Side chain swaps in an antibody Fv against a DUF503 protein

The surface this antibody covers is a stretch of beta strands and neighbouring loops on a DUF503 domain-containing protein from Candidatus Glassbacteria. Every structure here, and every gain, loss or tie, is a computed estimate rather than a measurement.

Target sequence: MVIGVCTFDLYLAGIHSLKAKRGVLKRLKARIISKFNVSVAEVGAQDSWQRSRLAVAVVSNEQRFANQVLSKVSELVVSNGEVALIDQEMTFF

Starting Fv: VH: EVQLVESGGGLVQPGGSLRLSCAASGFTSSINFMHWVRQAPGKGLEWVAYIIMKTGYTSYADSVKGRFTISADTSKNTAYLQMNSLRAEDTAVYYCARMYFDFYSSSDNYIDYWGQGTLVTVSS VL: DIQMTQSPSSLSASVGDRVTITCRASQSISGYLAWYQQKPGKAPKLLIYSATTLQSGVPSRFSGSRSGTDFTLTISSLQPEDFATYYCQQHGLGFSFTFGQGTKVEIK

Predicted structure:
């Protein structure tokens, strides 16, 4: 059993309020959950309106498949158009 | 010591192309935005584009979208600006600049290092 | 895009004068404003970031302040090396960065 986790450090351009940030994140999380069988949560920078750290977790029998899923999530995040990907980190347990 | 060295400027005809390079050295581990900023003769500073070196994320000013492409080679710590369909108004000194970014700091995205610039002249 | 309106476009001053330069943002940029100094033939140099924070190595005669979308650079006692062009820049929005038009400070 493998648990893959990817953290995404996001910059939210043009955001001037926490309400606007929540809307962007809600849409992004919904798109991730609709395409992948993963868990998604904001795990950092909750009080910043221009920053967010999201964590995405997947359970698999193989690290290769967990990596493939998280890599496709990363592609979705980069193509989103409402966020800039500042950093990411993948970890497997 | 931090250094940014631009190269690739020169004289080019309208409609032509040039590729600018910015070699960076001396940076410690941090998130780096590499910018191109230009200054037409006798004019002010105009932001052109940036790239986030670690992820390859890019952004462009409206005046250059579709004509310019910023890229990076992280193994050489070098950013590039491919300039196509050049116009007379693109004539400028092009500066490479580093913007430091700290994810949790409100003071985290200002340009703190500049190269000395490379001149691009677009003229018949 | 956020417009940065800088004033005046130029000013003449004597050594020892107090100099004030103003920059106005077309919409809220919070405190994400930087000030740069540029001398002829040289690259710009960062003076102040986050509206009020002095960059390391910059003399204390330079200061920045903010009131809403209005930002001010002040030189408390102008020195010979301060004759230059000064630019403001919004640095808070990540996808687009804009500079003010510049203020040339000349010797009277």
């Amino acid at each position: 059993m493998v648990i893959g986790v990817c953290t995404f450090d996001l910059y939210l351009a043009g955001i001037h309020s926490l309400k606007a940030k929540r809307g962007v994140l809600k849409r992004l999380k919904a798109r991730i959950i609709s395409k992948f069988n993963v868990s998604v949560a904001e795990v950092g920078a909750q009080d910043s309106w221009q920053r967010s750290r999201l964590a995405v977790a997947v359970v698999s029998n193989e690290q290769r498949f967990a990596n493939q899923v998280l890599s496709k999530v990363s592609e979705l995040v980069v193509s989103n158009g409402e966020v800039a990907l500042i950093d990411q980190e993948m970890t497997f347990f | 010591e931090v250094q940014l060295v631009e190269s690739g400027g020169g004289l080019v005809q309208p409609g032509g192309s040039l590729r600018l390079s910015c070699a960076a050295s001396g940076f410690t581990s941090s998130i780096n935005f590499m910018h191109w900023v230009r200054q037409a003769p006798g004019k002010g500073l105009e932001w052109v584009a940036y790239i986030i070196m670690k992820t390859g994320y890019t952004s462009y000013a409206d005046s250059v979208k579709g004509r310019f492409t910023i890229s990076a080679d992280t193994s050489k710590n070098t950013a590039y600006l491919q300039m196509n369909s050049l116009r007379a108004e693109d004539t400028a000194v092009y500066y490479c600049a580093r913007m430091y970014f700290d994810f949790y700091s409100s003071s985290d995205n200002y340009i703190d290092y500049w190269g000395q610039g490379t001149l691009v002249t677009v003229s018949s | 895009d956020i417009q940065m309106t800088q004033s005046p476009s130029s000013l003449s001053a004597s050594v020892g004068d107090r100099v004030t330069i103003t920059c106005r943002a077309s919409q809220s940029i919070s405190g994400y404003l930087a000030w740069y100094q540029q001398k002829p033939g040289k690259a710009p140099k960062l003076l102040i970031y986050s509206a009020t924070t002095l960059q390391s190595g910059v003399p204390s005669r330079f200061s920045g302040s903010r009131s809403g979308t209005d930002f001010t650079l002040t030189i408390s006692s102008l020195q010979p090396e301060d004759f230059a062009t000064y630019y403001c820049q919004q640095h808070g929005l990540g996808f687009s960065f804009t500079f003010g038009q510049g203020t040339k400070v000349e010797i009277k």

Binder residues are labelled VH or VL, and all others belong to the target. Numbering runs sequentially along each chain. Each round is built on and compared with the parent, meaning the best design so far.

1. VH D102E with VH N109D is predicted to enhance affinity. VH Glu102 only grazes Arg51, as the aspartate did, and VH Asp109 keeps the asparagine's hydrogen bond to Tyr11. New hydrogen bonds join the VH Ser105 backbone to Arg51 and the VL Leu93 backbone to Gly14, while VH Phe103 replaces VH Phe33 against Ile86. A carboxylate may be a better acceptor for the tyrosine hydroxyl, but neither swap can be credited alone. Both enter the parent.

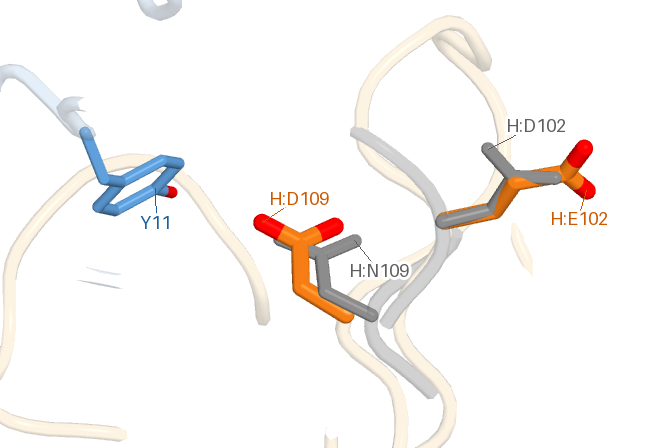
VH N109D and VH D102E with Tyr11, showing old side chains in gray, new ones in orange and target residues in blue. These views use one predicted model apiece and draw its polar contacts as dashes; the text counts only contacts that most of the models share.

2. VH F101W and VL G92S, both in the binding region, disfavor binding in the model. VH Trp101 lies against Tyr11, Arg51 and Ile86, just as the phenylalanine does. VL Ser92 keeps the glycine's backbone hydrogen bond to Gln50, but the one to Tyr11 passes to VL Gly94, and VH Phe103 leaves Ile86. Crowding by the larger ring is possible, though the contacts give no clear cause.

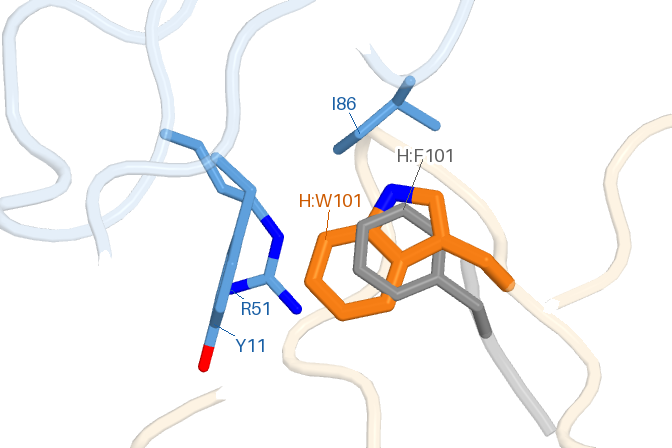
VH F101W with Tyr11, Arg51 and Ile86.

3. In silico, VH F101D plus VH D109S should lower affinity sharply. No reliable pose emerges, so there are no new contacts to read. The pair removes both the ring that rests on Tyr11, Arg51 and Ile86 and the carboxylate that bonds to Tyr11. Putting a charge against that largely nonpolar patch is probably costly.

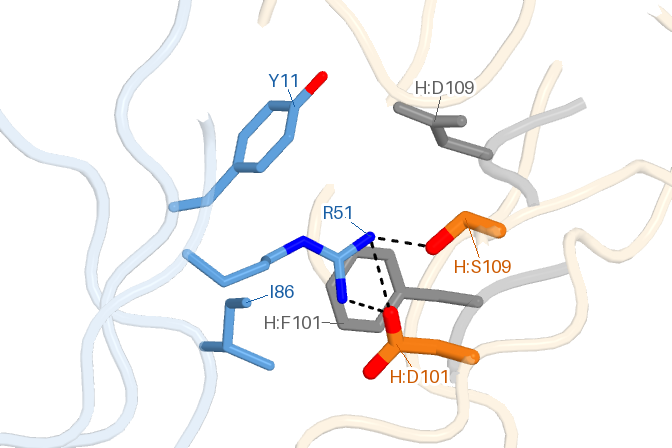
VH F101D and VH D109S with Tyr11, Arg51 and Ile86.

4. With VH D108E and VL L93T, the modelled binder appears to hold the target about as tightly. Neither acid at VH 108 has a lasting contact. VL Thr93 loses the leucine's backbone hydrogen bond to Gly14 and only brushes Ala13 and Gly14. Small gains elsewhere, such as VL Tyr32 against His16, may compensate. The parent stays.

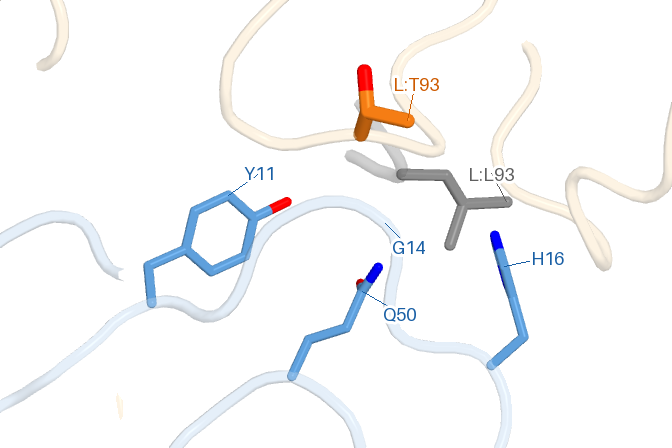
VL L93T with Tyr11, Gly14, His16 and Gln50.

5. VH Y57Q improves predicted binding. The tyrosine simply leans on Ala84, whereas the glutamine keeps that contact, reaches Val78 and hydrogen bonds to the backbone of Val83 and Leu85. An amide can both donate and accept, which likely suits the exposed backbone of a strand edge. VH Ile52 also settles onto Ala84 and Leu85, although VL backbone bonds to Gln50 and Gly14 drop out. The swap is kept.

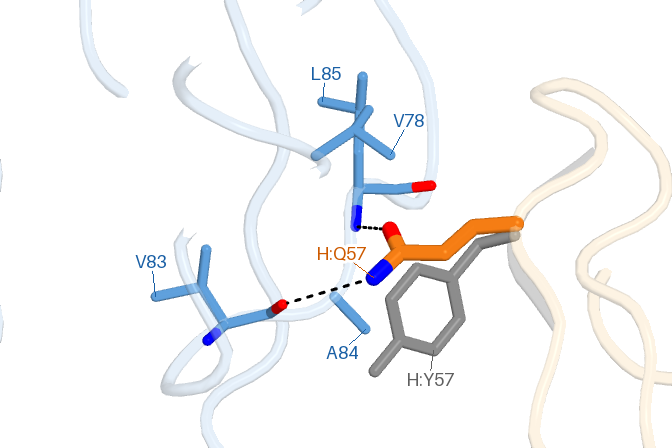
VH Y57Q with Val78, Val83, Ala84 and Leu85.

6. The computed verdict on VH T55E with VH Q57T is strongly affinity-reducing. VH Glu55 gains a hydrogen bond to Gln88, but gives up the threonine's bond to the Leu85 backbone and puts a negative charge beside Asp87. The shorter VH Thr57 still bonds to Leu85 but misses Val83 and Val78. Charge repulsion and a looser hold on the strand could both contribute.

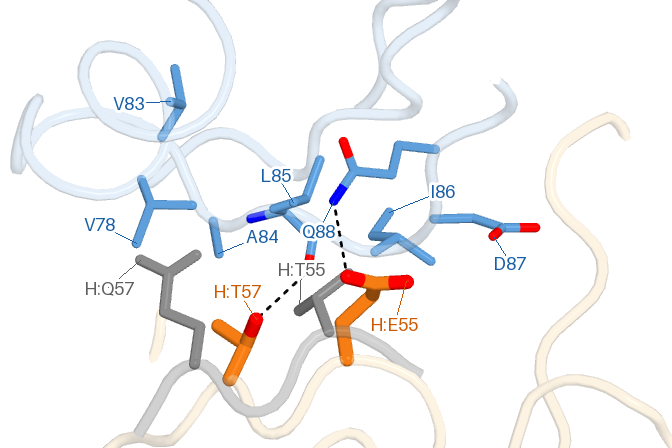
VH T55E and VH Q57T with Val78 and the stretch from Val83 to Gln88.

7. VL S30G and VL Y32V together are predicted to disfavor binding. The serine rests against His16, which glycine hardly reaches. The tyrosine hydrogen bonds to the Ile15 backbone and to Gln50, while valine makes no stable contact. Both replacements seem too short to reach these target loops.

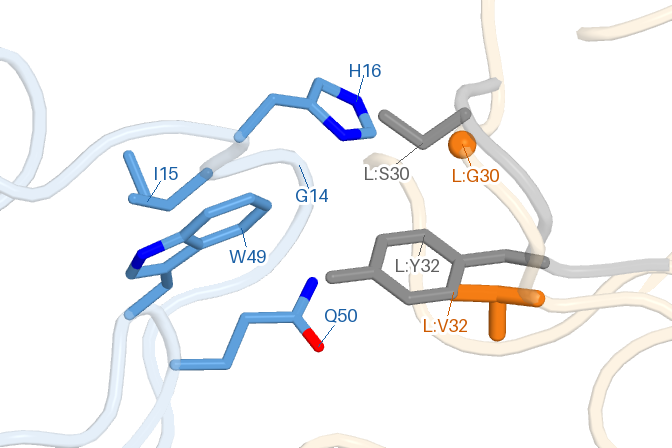
VL Y32V and VL S30G with Gly14, Ile15, His16, Trp49 and Gln50.

8. By calculation, VH F101Q plus VL G92R should cut affinity substantially. VH Gln101 keeps Ile86 but loses the ring's contacts with Tyr11 and Arg51, and the VH Glu102 backbone lets go of Arg51. VL Arg92, like the glycine, only skims the target around Gly14. This fits a preference for phenylalanine at VH 101, although every swap there comes with a second change.

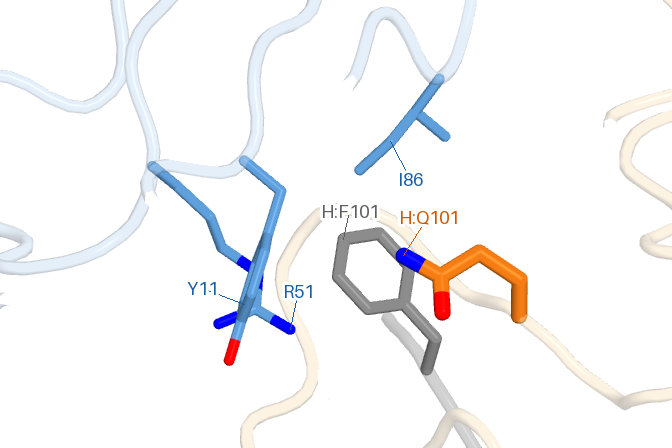
VH F101Q with Tyr11, Arg51 and Ile86.

9. With VL G94L, the binder appears just as tight in the prediction. The glycine has no regular contact, and leucine meets Tyr11, Ala13, Val83 and Ala84. However, VL Phe95 moves off Val83 and Ala84 toward Gly81. The leucine seems to take over a surface its neighbour already covers, so the parent is unchanged.

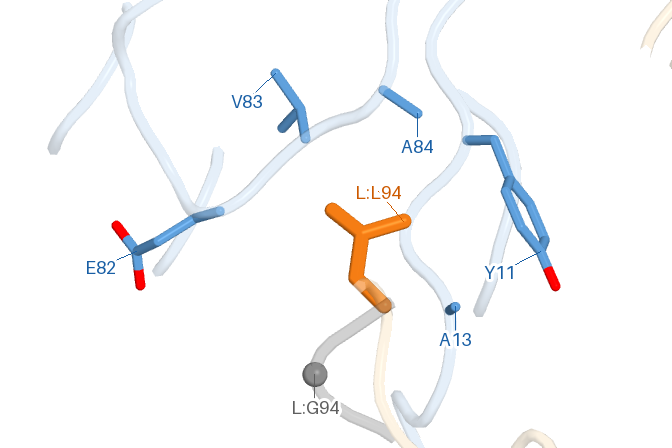
VL G94L with Tyr11, Ala13, Glu82, Val83 and Ala84.

10. VH Y104W with VL Y32R strengthens predicted binding. VH Trp104 loses the tyrosine's hydrogen bond to Arg53 but covers both Arg53 and Ala45, which VH Phe103 vacates. VL Arg32 trades the Ile15 and Gln50 contacts for a hydrogen bond to Tyr11, and the VH Ser107 backbone gains one to Arg51. A broad indole against arginine and a long donor reaching Tyr11 are both plausible benefits. The pair is carried forward.

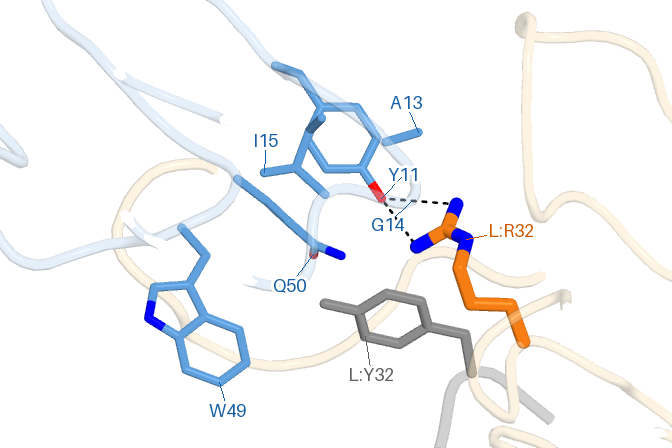
VL Y32R with Tyr11, Ala13, Gly14, Ile15, Trp49 and Gln50.

11. VH I52L with VH S107N comes out as strongly affinity-reducing in the model. VH Leu52 keeps Ala84 and Ile86 but loses Leu85. VH Asn107 lacks the serine's backbone bond to Arg51 and only grazes Gln50 and Arg51. These modest changes don't fully explain so large a drop, though branching and size may matter at close quarters.

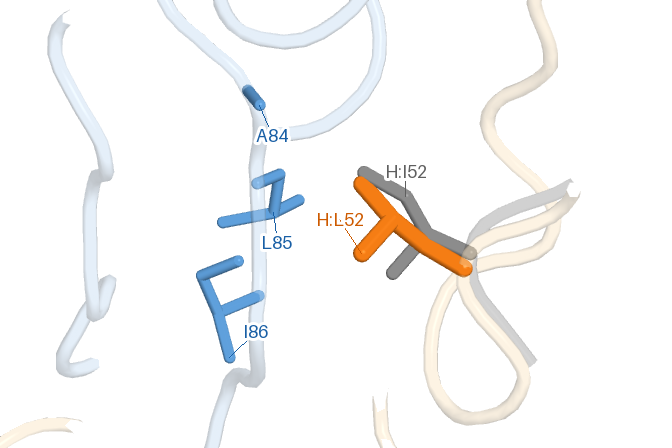
VH I52L with Ala84, Leu85 and Ile86.

12. VH Q57K and VH D108W weigh heavily against predicted binding. VH Lys57 bonds to the backbone of Val78 and Asn80 in place of Val83 and Leu85, and VH Ile52 slips off Ala84 and Leu85. VH Trp108 finds no lasting contact where the aspartate brushes Gln50. Lysine can only donate hydrogen bonds, so it probably cannot copy the glutamine's fit, but the tryptophan may share the blame.

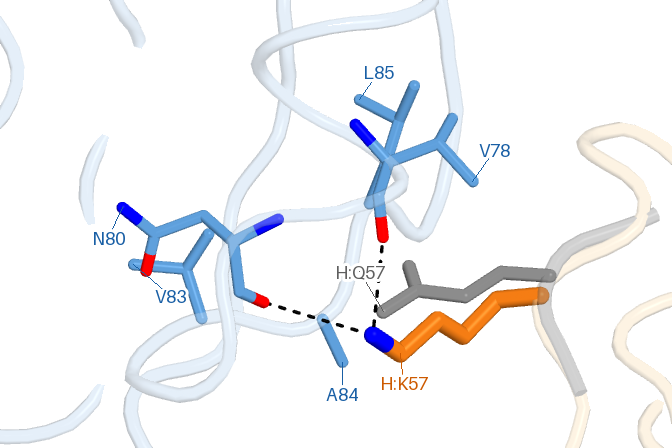
VH Q57K with Val78, Asn80, Val83, Ala84 and Leu85.

13. In silico, VL R32W should lower affinity. The tryptophan lies against Gln50 and forfeits the arginine's hydrogen bond to Tyr11. As this is a lone swap, it suggests that a flexible, charged donor serves this spot better than a bulky ring.

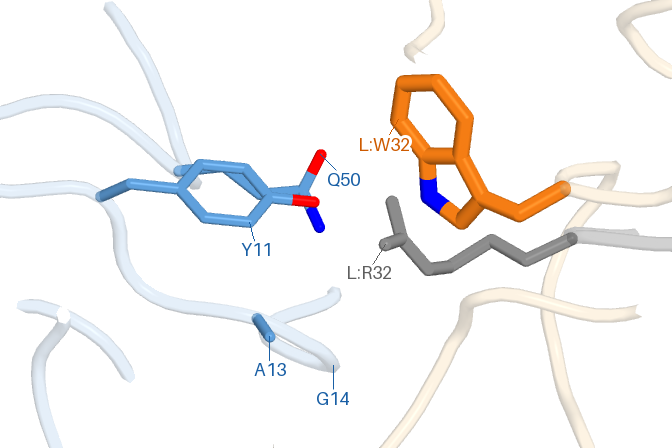
VL R32W with Tyr11, Ala13, Gly14 and Gln50.

14. With VH S106D and VL S30K, the binder appears to bind about equally well in the model. VH Asp106 gains a hydrogen bond to Ser48, where the serine only skims Arg51. VL Lys30 stays against His16 but loses the serine's hydrogen bond to it, and VH Gln57 eases off Ala84. The gains and losses may cancel, and the parent stands.

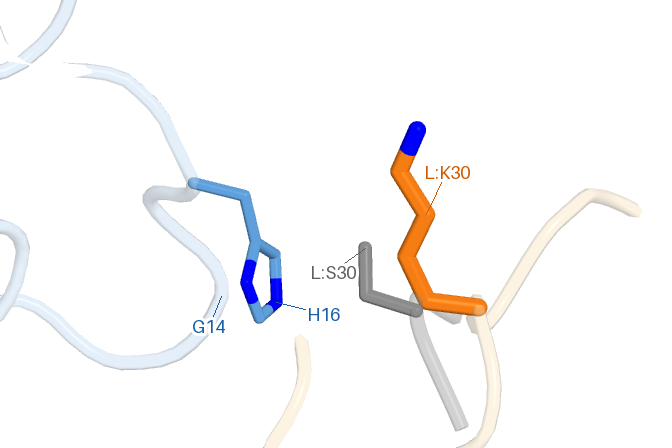
VL S30K with Gly14 and His16.

15. VH F33L greatly weakens predicted binding. The phenylalanine touches Ile86, and leucine has no stable target contact. Arg51 also loses its contact with VH Phe101 and its bonds to the backbone of VH Glu102 and VH Ser107. Since round 1 improves despite losing the Ile86 contact, the ring's larger job may be to brace CDR-H3.

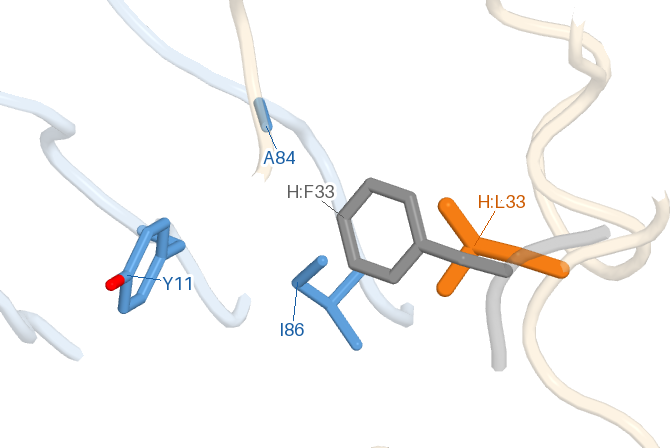
VH F33L with Tyr11, Ala84 and Ile86.

16. VH E102D with VL R32Y, which restores two starting residues, is estimated to be affinity-reducing. Either acid at VH 102 bonds to Arg51 through its backbone. VL Tyr32 returns to Gln50, touching and hydrogen bonding to it, and the arginine's bond to Tyr11 is gone. That echoes round 13, although the shorter acid could also contribute.

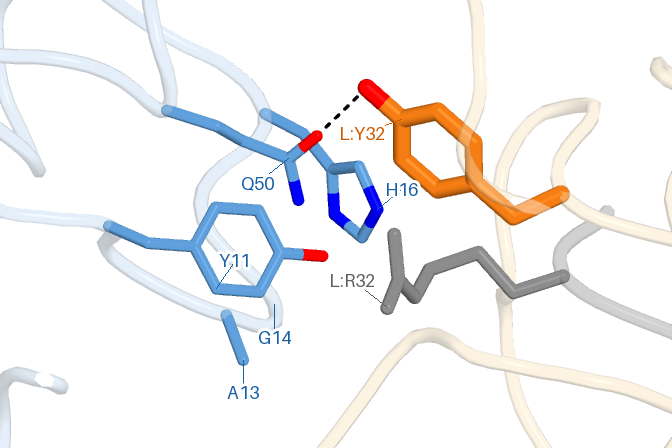
VL R32Y with Tyr11, Ala13, Gly14, His16 and Gln50.

17. VH F103Y and VL F95N strongly disfavor binding in the prediction. VH Tyr103 keeps the ring's contacts with Asp9, Leu10 and Arg51, adds Ile86 and hydrogen bonds to the backbone of Leu10 and Ser52. VL Asn95 loses the phenylalanine's cover of Glu82, Val83 and Ala84, and Arg51 separates from VH Phe101, VH Glu102 and VH Ser107. The missing VL ring is a likely cost, but the added hydroxyl may also disturb CDR-H3.

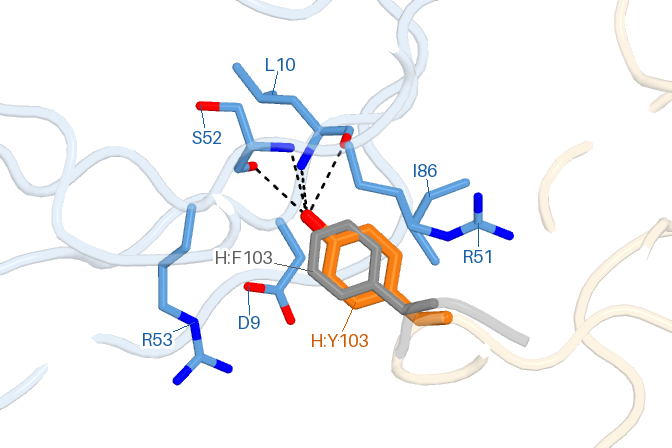
VH F103Y with Asp9, Leu10, Arg51, Ser52, Arg53 and Ile86.

18. By computation, VH F103D plus VL F95N should reduce affinity steeply. Neither new side chain holds a contact, and the binder shifts on the target. VH Trp104 moves onto Asp9, Arg51 and Ser52, while VH Glu102 and VH Ser107 lose their backbone bonds to Arg51. An acid near Asp9 may be repelled. Both this round and round 17 carry VL F95N, so its share cannot be separated.

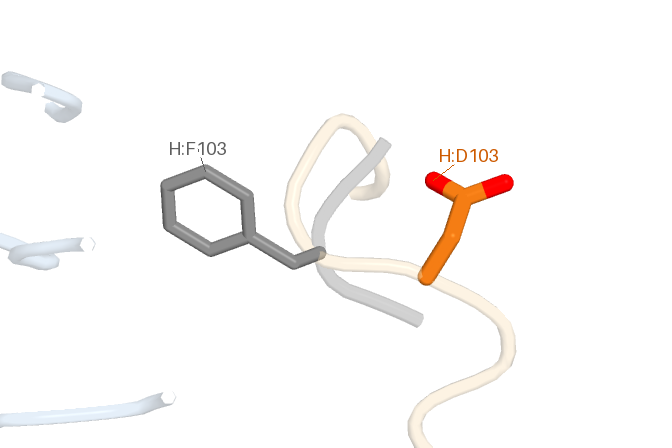
VH F103D with the old binder laid onto the new pose, where no target residue is near enough to draw.

The best design overall comes from round 10 and carries VH Y57Q, VH D102E, VH Y104W, VH N109D and VL Y32R. It is predicted to bind far better than the start, with a confidently modelled interface.

Final Fv: VH: EVQLVESGGGLVQPGGSLRLSCAASGFTSSINFMHWVRQAPGKGLEWVAYIIMKTGQTSYADSVKGRFTISADTSKNTAYLQMNSLRAEDTAVYYCARMYFEFWSSSDDYIDYWGQGTLVTVSS VL: DIQMTQSPSSLSASVGDRVTITCRASQSISGRLAWYQQKPGKAPKLLIYSATTLQSGVPSRFSGSRSGTDFTLTISSLQPEDFATYYCQQHGLGFSFTFGQGTKVEIK

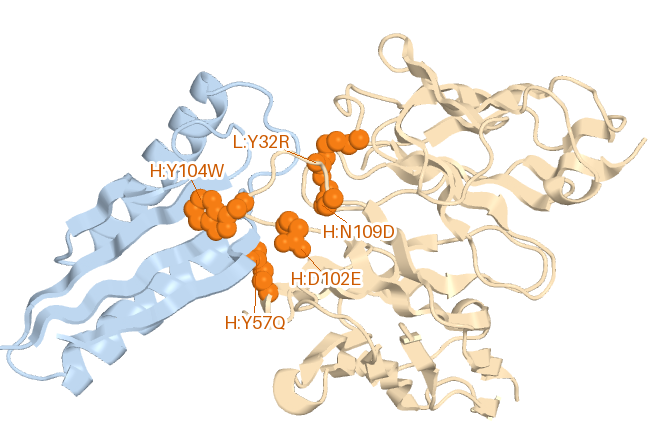
The whole final complex, with the target in pale blue, the binder in pale orange and side chains that differ from the start as orange spheres.

So what does this target want? Along the strand from Ala84 to Asp87, the predictions favor a mix of nonpolar cover and backbone hydrogen bonds. That means an aromatic ring at VH 33, isoleucine at VH 52, a small neutral hydroxyl at VH 55 and glutamine at VH 57, with VH Lys54 forming a salt bridge to Asp87. The ring at VH 33 and the amide at VH 57 are each supported by a single swap.

Around Tyr11 and Arg51, the favored design has phenylalanines at VH 101 and VH 103, tryptophan at VH 104 over Ala45 and Arg53, and a CDR-H3 backbone that hydrogen bonds to Arg51. Tyr11 takes polar partners from VH Asp109 and VL Arg32, and VL Phe95 covers Glu82 to Ala84. Most of these preferences rest on paired swaps and are less certain.

The predictions argue against putting acids beside Asp87 or Asp9, replacing the central rings with small or polar side chains, and using a ring or valine in place of VL Arg32. Edge positions such as VL 93, VL 94 and VH 106 tolerate the swaps tried, but a new contact brings little predicted gain when it displaces an existing one.